Student: An alanine sits midway along a target helix, its small methyl group surrounded by arginines, a leucine and threonines. That is our site on an ATP-binding protein from Opitutae, and the design is a 76-residue minibinder.

Target sequence: MSAPGDRSTRPTVHLLCGLPGCGKTTLARRMAAESGAIVLGHDERMVARHGTNPPEAEFAALAGAVTEELWREASEVVASGRDVILDWGFWTRAERDAARERVAAIGAIGVLHVVACEDKVARARTLARTATGGPVLEINGAAWDAFRARFEPPGADEGAVSSRSD

Starting design: SMTAPEILYDLPIFLHDKYEDMKEAGASEEDIAEQRANARQIAELVAKYDALEDDDAEFTDDDLAIVEKYQAEYNQ

Backbone model:
């Protein structure tokens, strides 16, 4: 197939890596405004599908289903010749490796972005956001600490584009 | 003098910890609701000052009064 999307115009899929509260969504919105890329937000979709506080026992299965839904949408956007921003988190090396393979399989170029800030700042922002009672995924202090403990910073070999939000 | 950025990120953590302690201790629904309102008040300040993207921004007099109310409790 030699339609739109030849090698000189291959779409980019931006992978936004970082902990809750680090500013990924703010970066995603700026990138979309500048480039016209489509933002696919995992937490936003979780809230839309399952509310702000889905059952803990079901969380992993629900999150997995949302991930597959969003990959299908990403593939469709890339097929239309447009860039994608995945505002997800990509906390572990295994998740990032799998994502890079998936991006290549759908015919796109992958770019990893790491958004960082001091842990205290990210944690405080997350707790404040939850305290507002708005349409956001509820993340308490224990959950934030668990996510922090699982986080594997990208290695130098991953070629991440770095930015800070503090 | 006061370190505005630092205290503004201490207070959400302090207020959340207090909320969790109150729930564990079996505080009344009225007391829990009041504590949630306190946490929301500080959360709104965090969002406001984050949106400025200016580390040198000074608290307005009204915002400072809010921060000082909770800072006194935090420093106990």
């Amino acid at each position: 197939m030699s339609a739109p999307g030849d090698r000189s115009t291959r779409p980019t899929v931006h992978l936004l890596c970082g902990l809750p509260g680090c500013g990924k969504t703010t970066l995603a919105r700026r990138m979309a405004a500048e480039s016209g890329a489509i933002v696919l937000g995992h937490d936003e979709r979780m809230v839309a599908r399952h509310g702000t506080n889905p059952p803990e026992a079901e969380f992993a299965a629900l999150a997995g289903a949302v991930t597959e839904e969003l990959w299908r949408e990403a593939s469709e956007v890339v097929a239309s010749g447009r860039d994608v921003i995945l505002d997800w988190g990509f906390w572990t090396r295994a998740e990032r490796d799998a994502a890079r393979e998936r991006v290549a399989a759908i015919g796109a170029i992958g770019v990893l972005h790491v958004v960082a800030c001091e842990d205290k700042v990210a944690r405080a922002r997350t707790l404040a956001r939850t305290a507002t009672g708005g349409p956001v995924l509820e993340i308490n202090g224990a959950a934030w600490d668990a996510f922090r403990a699982r986080f594997e910073p990208p290695g130098a070999d991953e070629g991440a584009v770095s930015s800070r939000s503090d | 003098s006061m370190t505005a950025p630092e205290i503004l990120y201490d207070l959400p953590i302090f207020l959340h910890d207090k909320y969790e302690d109150m729930k564990e201790a079996g505080a009344s629904e009225e007391d829990i609701a009041e504590q949630r309102a306190n946490a929301r008040q500080i959360a709104e300040l965090v969002a406001k000052y984050d949106a400025l993207e200016d580390d040198d921004a000074e608290f307005t007099d009204d915002d400072l009064a809010i921060v000082e109310k909770y800072q006194a409790e935090y420093n106990q």

How do we judge an edit?

Tutor: Each step is compared with the reference, the best design so far. All structures and outcomes here are computed predictions, with nothing measured.

Student: What happens with tyrosine in place of Ala43, in the binder's second helix?

Tutor: Ala43 rests against that central alanine, the target's Ala128. The variant is expected to be a much weaker binder. No reliable bound arrangement emerges, probably because an aromatic ring cannot fit where two methyl groups meet.

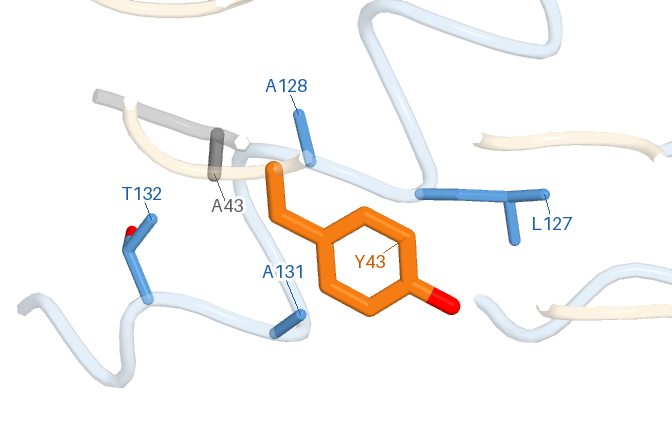
Tyrosine (orange) in place of the binder's Ala43 (gray), with target residues Leu127, Ala128, Ala131 and Thr132 in blue. Throughout, dashed lines are the polar contacts of just the one model drawn; the description keeps to bonds found in a majority of the models.

Student: And lysine in place of Ala51, further along that helix?

Tutor: Ala51 has no steady contact with the target. A weaker binder is expected, and its placement becomes uncertain. The contacts do not explain why.

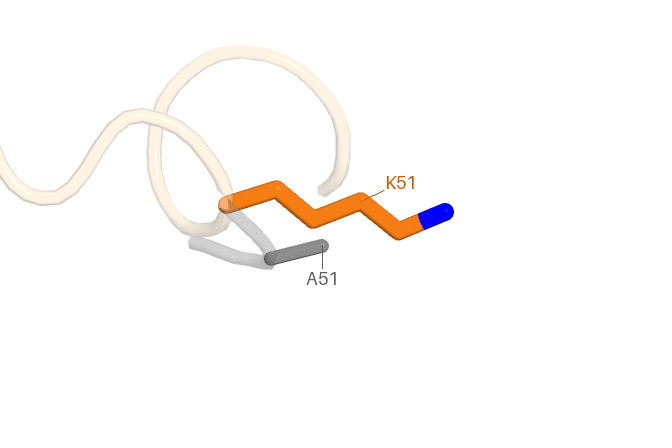
Lysine in place of the binder's Ala51, with no target residue close enough to show.

Student: What about tyrosine in place of Ile13, in the first helix?

Tutor: Ile13 lies against the target's Lys120 and Ala124. This design is expected to be a far weaker binder, so the start remains the reference. It has no dependable fit, perhaps because the ring's hydroxyl is hard to accommodate here.

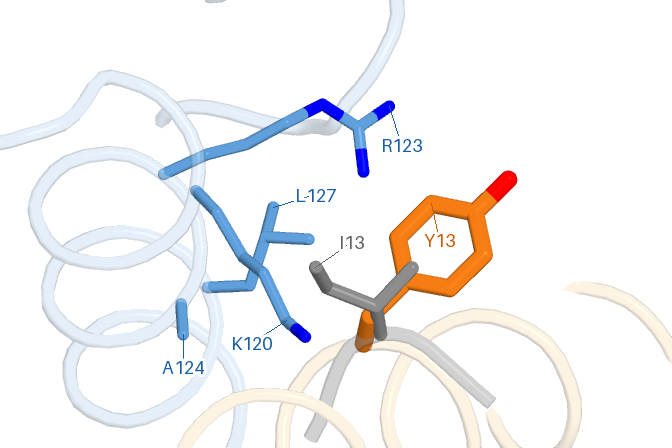
Tyrosine in place of the binder's Ile13, beside target Lys120, Arg123, Ala124 and Leu127.

Student: Suppose the second helix takes histidine in place of Ala47 and glutamate in place of Asp50?

Tutor: Ala47 makes no lasting contact, while Asp50 forms a salt bridge with the target's Arg125. The result is expected to be a stronger binder and becomes the reference. Glu50 keeps the bridge and also lies along Arg125, and the binder's Arg40 gains contact with target Ala131. His47 has no steady partner. Glutamate's extra methylene plausibly improves the packing, but this step cannot separate the two edits.

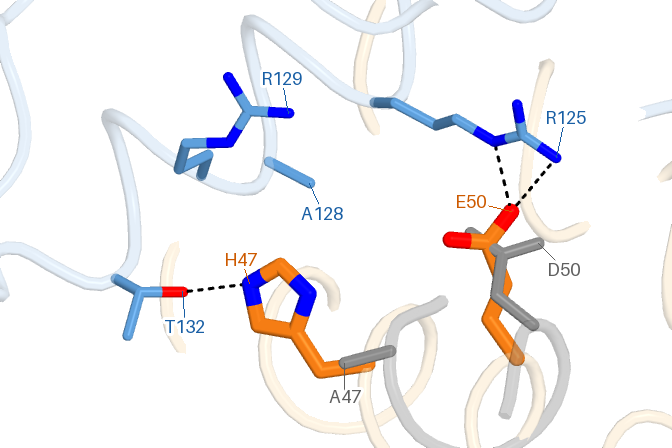
Histidine and glutamate in place of the binder's Ala47 and Asp50, near target Arg125, Ala128, Arg129 and Thr132.

Student: How does lysine in place of Pro5 fare?

Tutor: Pro5, early in the binder's first helix, has no regular target contact. We expect a stronger binder, and the edit is carried forward. Lys5 finds no partner either, so the contacts offer no explanation, though an effect on the helix or on overall charge is possible.

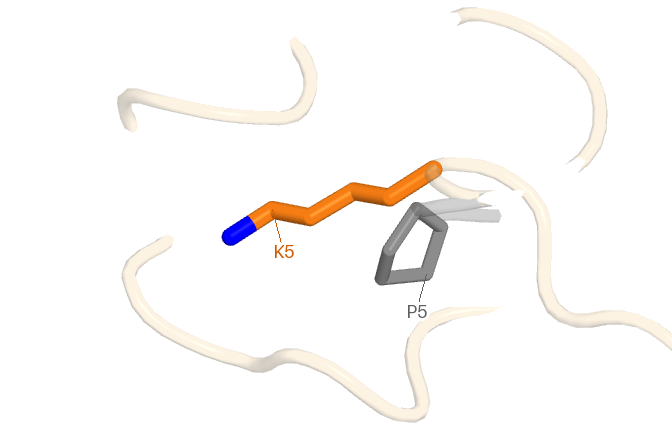
Lysine in place of the binder's Pro5, with no target residue nearby.

Student: And lysine in place of Glu68, in the third helix?

Tutor: Glu68 does not engage the target. Predicted binding is about the same, and the reference stays. Lys68 is also away from the interface, which may be why reversing the charge matters little.

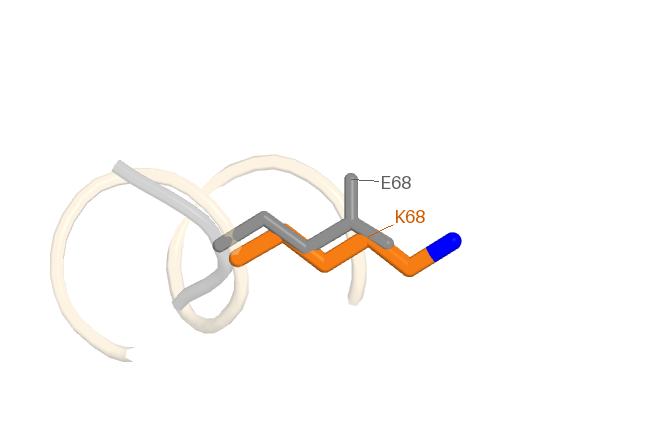
Lysine in place of the binder's Glu68, with no target residue in range.

Student: What about phenylalanine in place of Glu20, with serine in place of Ala39?

Tutor: Glu20, in the first helix, grazes the target's Asn140, and Ala39, in the second, just reaches its Ala131. The pair is expected to make a much weaker binder and is dropped. No convincing complex forms in the prediction. Either a bulky ring beside a polar loop residue or a hydroxyl beside a methyl group could be responsible.

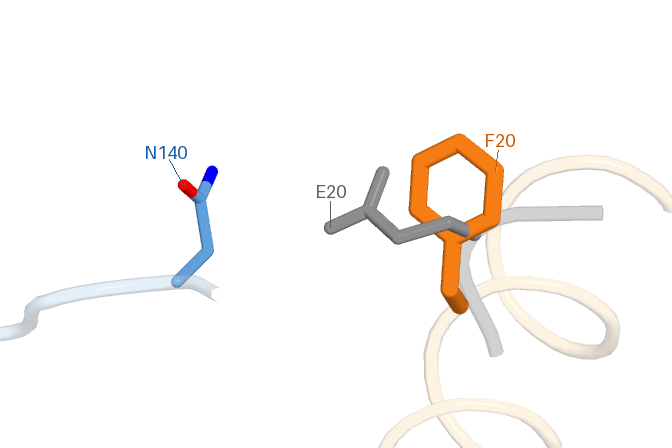
Phenylalanine in place of the binder's Glu20, near target Asn140.

Student: What does alanine in place of Glu44 do?

Tutor: Glu44 sits in the second helix without a steady target partner. An equally strong binder is expected, more or less, so the edit is not kept. Ala44 makes no contact either, and the binder's Arg40 loses its packing against target Thr132 at little apparent cost.

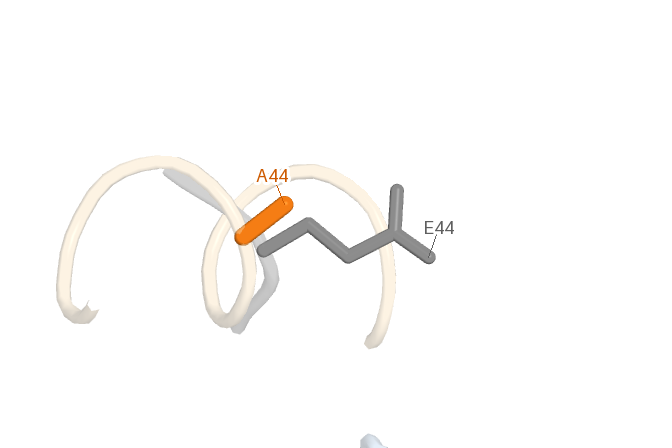
Alanine in place of the binder's Glu44, with no target residue near enough to draw.

Student: Now histidine in place of Pro12 and leucine in place of Ala43?

Tutor: In the reference, the first helix's Pro12 touches target Ala124, and Ala43 meets target Ala128. This variant is expected to be a far weaker binder. It cannot be placed with confidence. Crowding at position 43 would fit the tyrosine result, although histidine may contribute too.

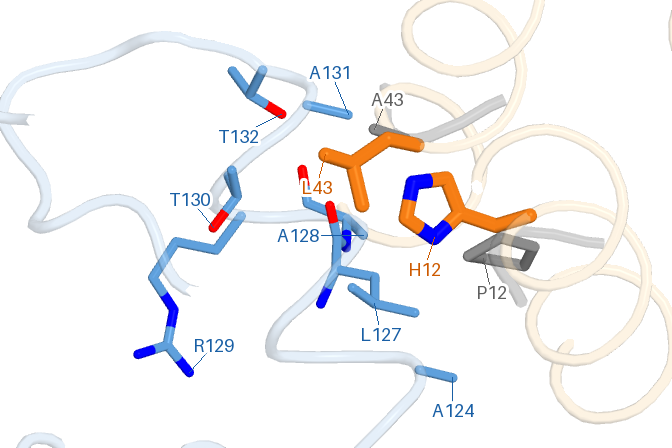
Histidine and leucine in place of the binder's Pro12 and Ala43, laid onto the earlier design's pose beside target Ala124, Leu127, Ala128 and Ala131.

Student: And glutamate in place of Tyr9, with tryptophan in place of Val46?

Tutor: Tyr9, in the first helix, covers the target's Val121 and Ala124, while Val46, in the second, touches its Ala128. A much weaker binder is expected, with no trustworthy bound position. Glutamate may put charge on a nonpolar patch, or tryptophan may hold the helices apart; their effects are not separated.

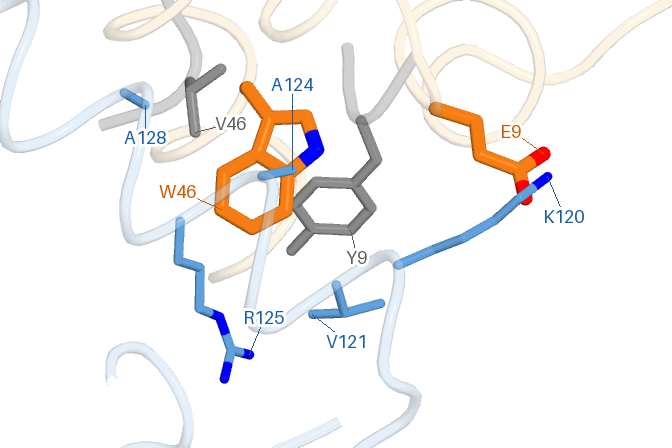
Glutamate and tryptophan in place of the binder's Tyr9 and Val46, near target Val121, Ala124, Arg125 and Ala128.

Student: What about alanine in place of Glu20, alone?

Tutor: Glu20 has only that glancing contact with target Asn140. The design is expected to be a far weaker binder, so glutamate stays. Ala20 has no steady contact. Losing so light a touch hardly explains the size of the change, though side-chain reach may matter here.

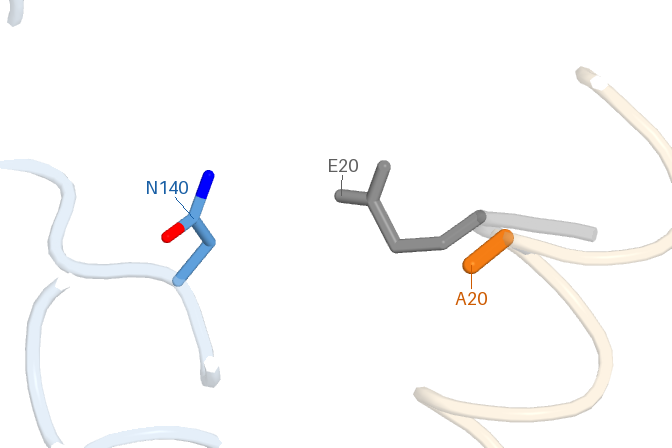
Alanine in place of the binder's Glu20, near target Asn140.

Student: And glutamate in place of Arg40, in the second helix?

Tutor: Arg40 lies across the target's Ala131 and Thr132. Here too we expect a much weaker binder, and the reference holds. The bound arrangement is uncertain. Arginine probably suits the end of this target helix, where exposed backbone carbonyls favor a positive neighbor over a negative one.

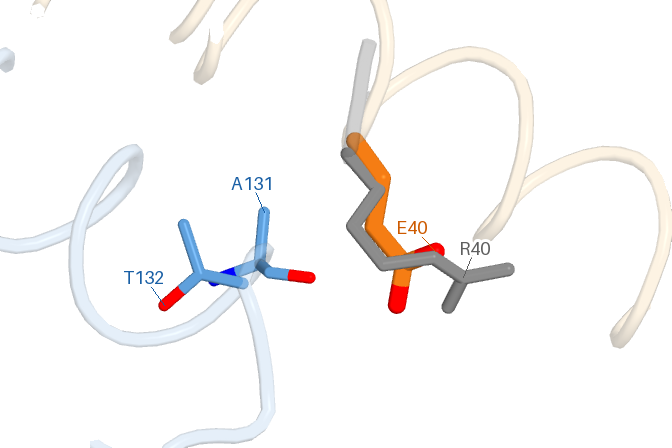
Glutamate in place of the binder's Arg40, beside target Ala131 and Thr132.

Student: What happens with isoleucine in place of Pro12?

Tutor: Pro12 touches just Ala124 on the target. This variant is expected to be a much stronger binder, and it becomes the reference. Ile12 spans the target's Ala124, Leu127 and Ala128. Elsewhere, the binder's Asp17 gains a salt bridge with target Arg123, Glu20 settles against target Asn140, and His47 hydrogen-bonds to the backbone of target Ala128. The binder's His16 loses its hydrogen bond to the backbone of target Gly141.

Isoleucine likely fills the shallow nonpolar space above the two alanines. Replacing proline also restores a backbone NH, which may let the first helix sit better and would help account for the more distant changes.

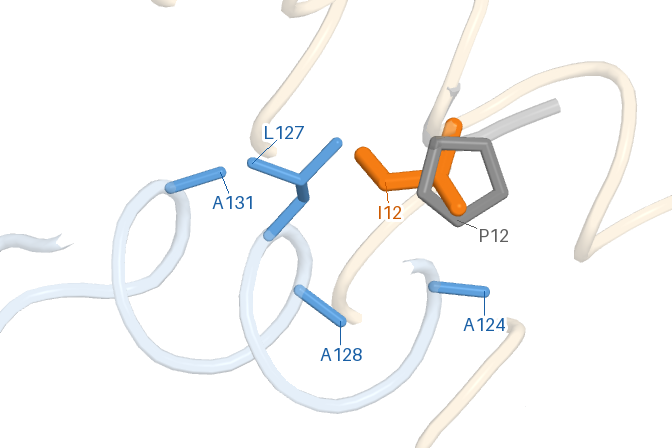
Isoleucine in place of the binder's Pro12, with target Ala124, Leu127, Ala128 and Ala131.

Student: How about glutamate in place of Asp17, in the first helix?

Tutor: Asp17 pairs with the target's Arg123. The variant is expected to be about as strong a binder, so aspartate stays. Glu17 keeps the salt bridge, suggesting that either length can reach, while the binder's His47 loses its hydrogen bond to target Ala128.

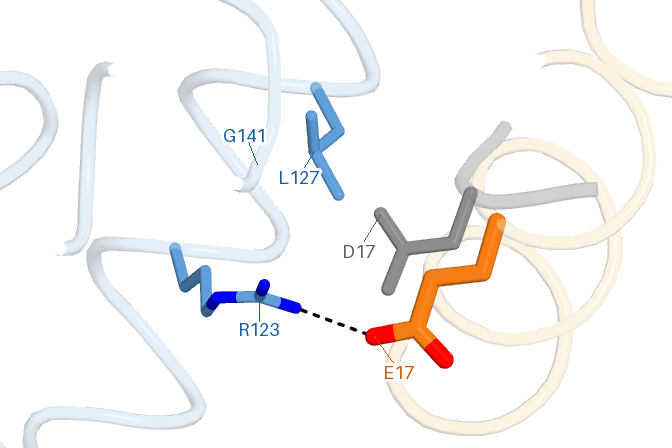
Glutamate in place of the binder's Asp17, near target Arg123, Leu127 and Gly141.

Student: And arginine in place of Tyr9, with valine in place of Ile12?

Tutor: Tyr9 covers target Val121 and Ala124, and Ile12 meets target Ala124, Leu127 and Ala128. Expected binding hardly changes, and neither edit is kept. Arg9 preserves tyrosine's contacts, presumably through its hydrocarbon stem, but brings positive charge close to target Arg125. Val12 retains both alanines without reaching Leu127, and the binder's Glu50 stops packing against Arg125. Keeping the valine and alanines of the target covered may be enough.

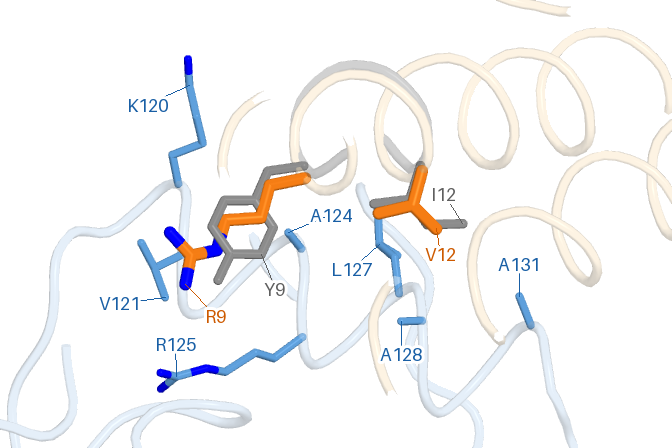
Arginine and valine in place of the binder's Tyr9 and Ile12, with target Val121, Ala124, Arg125, Leu127 and Ala128.

Student: What about aspartate in place of His16 and phenylalanine in place of His47?

Tutor: His16, in the first helix, touches target Leu127, Ala131 and Asn140. His47 rests on target Ala128, Arg129 and Thr132, hydrogen-bonding to Thr132 and the Ala128 backbone. Neither a clearly stronger nor a clearly weaker binder is expected, so both histidines remain. Asp16 touches Leu127 and bonds to the backbone of target Gly141. Phe47 keeps the packing without the hydrogen bonds, and the binder's Asp17 loses its bridge to target Arg123. Ring packing may be what counts at position 47, or gains and losses may cancel.

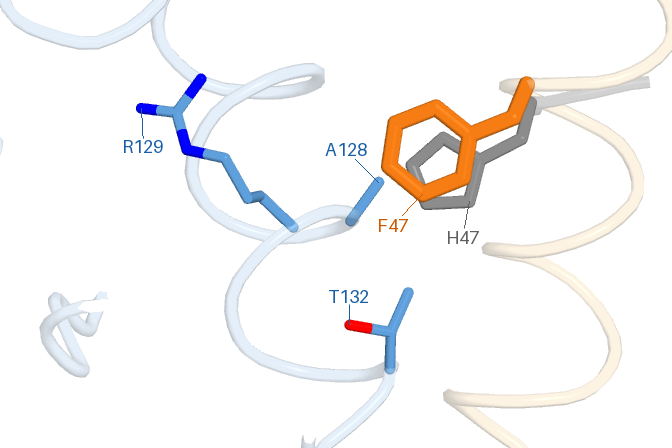
Phenylalanine in place of the binder's His47, beside target Ala128, Arg129 and Thr132.

Student: And phenylalanine in place of Ile13, with methionine in place of Glu20?

Tutor: Ile13 contacts target Lys120 and Ala124, and Glu20 leans on target Asn140. A binder of similar strength is expected, leaving the reference unchanged. Phe13 keeps isoleucine's contacts and adds target Arg123 and Leu127. Met20 only brushes Asn140, and the binder's Asp17 again loses its salt bridge. A ring can therefore fit at position 13, so tyrosine's trouble may have been its hydroxyl or the earlier design around it. Methionine may supply reach that alanine lacked, though the pairing leaves this uncertain.

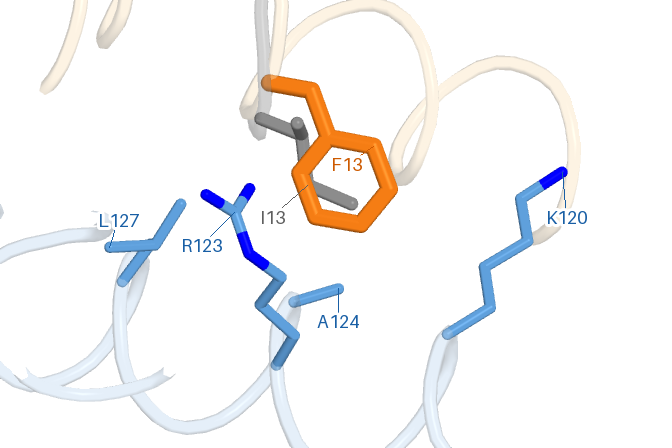
Phenylalanine in place of the binder's Ile13, with target Lys120, Arg123, Ala124 and Leu127.

Student: Which design comes out best overall?

Tutor: The one carrying Lys5, Ile12, His47 and Glu50. It is expected to be a much stronger binder than the start, and its interface is predicted with confidence.

Final design: SMTAKEILYDLIIFLHDKYEDMKEAGASEEDIAEQRANARQIAELVHKYEALEDDDAEFTDDDLAIVEKYQAEYNQ

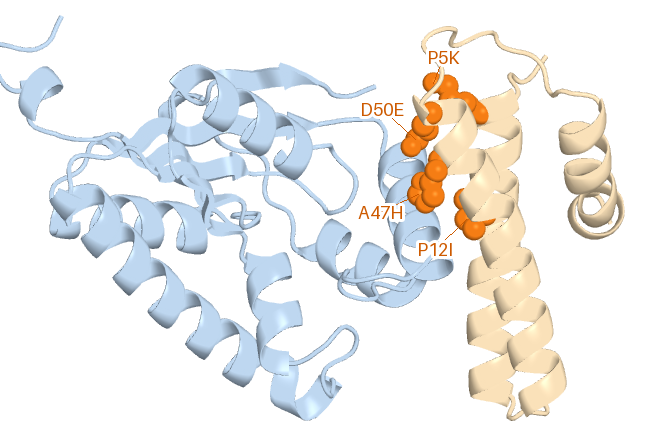
The whole final complex, with the target pale blue, the binder pale orange and the side chains that differ from the start as orange spheres.

Student: So what does this target want from a binder?

Tutor: The predictions favor close nonpolar cover over the target's Val121, Ala124, Leu127 and Ala128. The binder's first helix supplies Tyr9, Ile12 and Ile13, with a branched aliphatic side chain at position 12 giving the clearest gain. Its second helix supplies compact Ala43 and Val46, and a ring at position 47.

Around that patch, the favored design sets acidic Asp10, Asp17 and Glu50 opposite the target's Lys120, Arg123 and Arg125. It keeps Arg40 at the end of the target helix, with His16 and a long side chain at position 20 near target Asn140. Lysine is preferred to proline at binder position 5, for reasons the contacts leave open.

The predictions argue against tyrosine at binder positions 13 or 43, alanine at 20 and glutamate at 40. Leucine at 43, tryptophan at 46 and glutamate at 9 also look risky, although each appears only alongside another edit.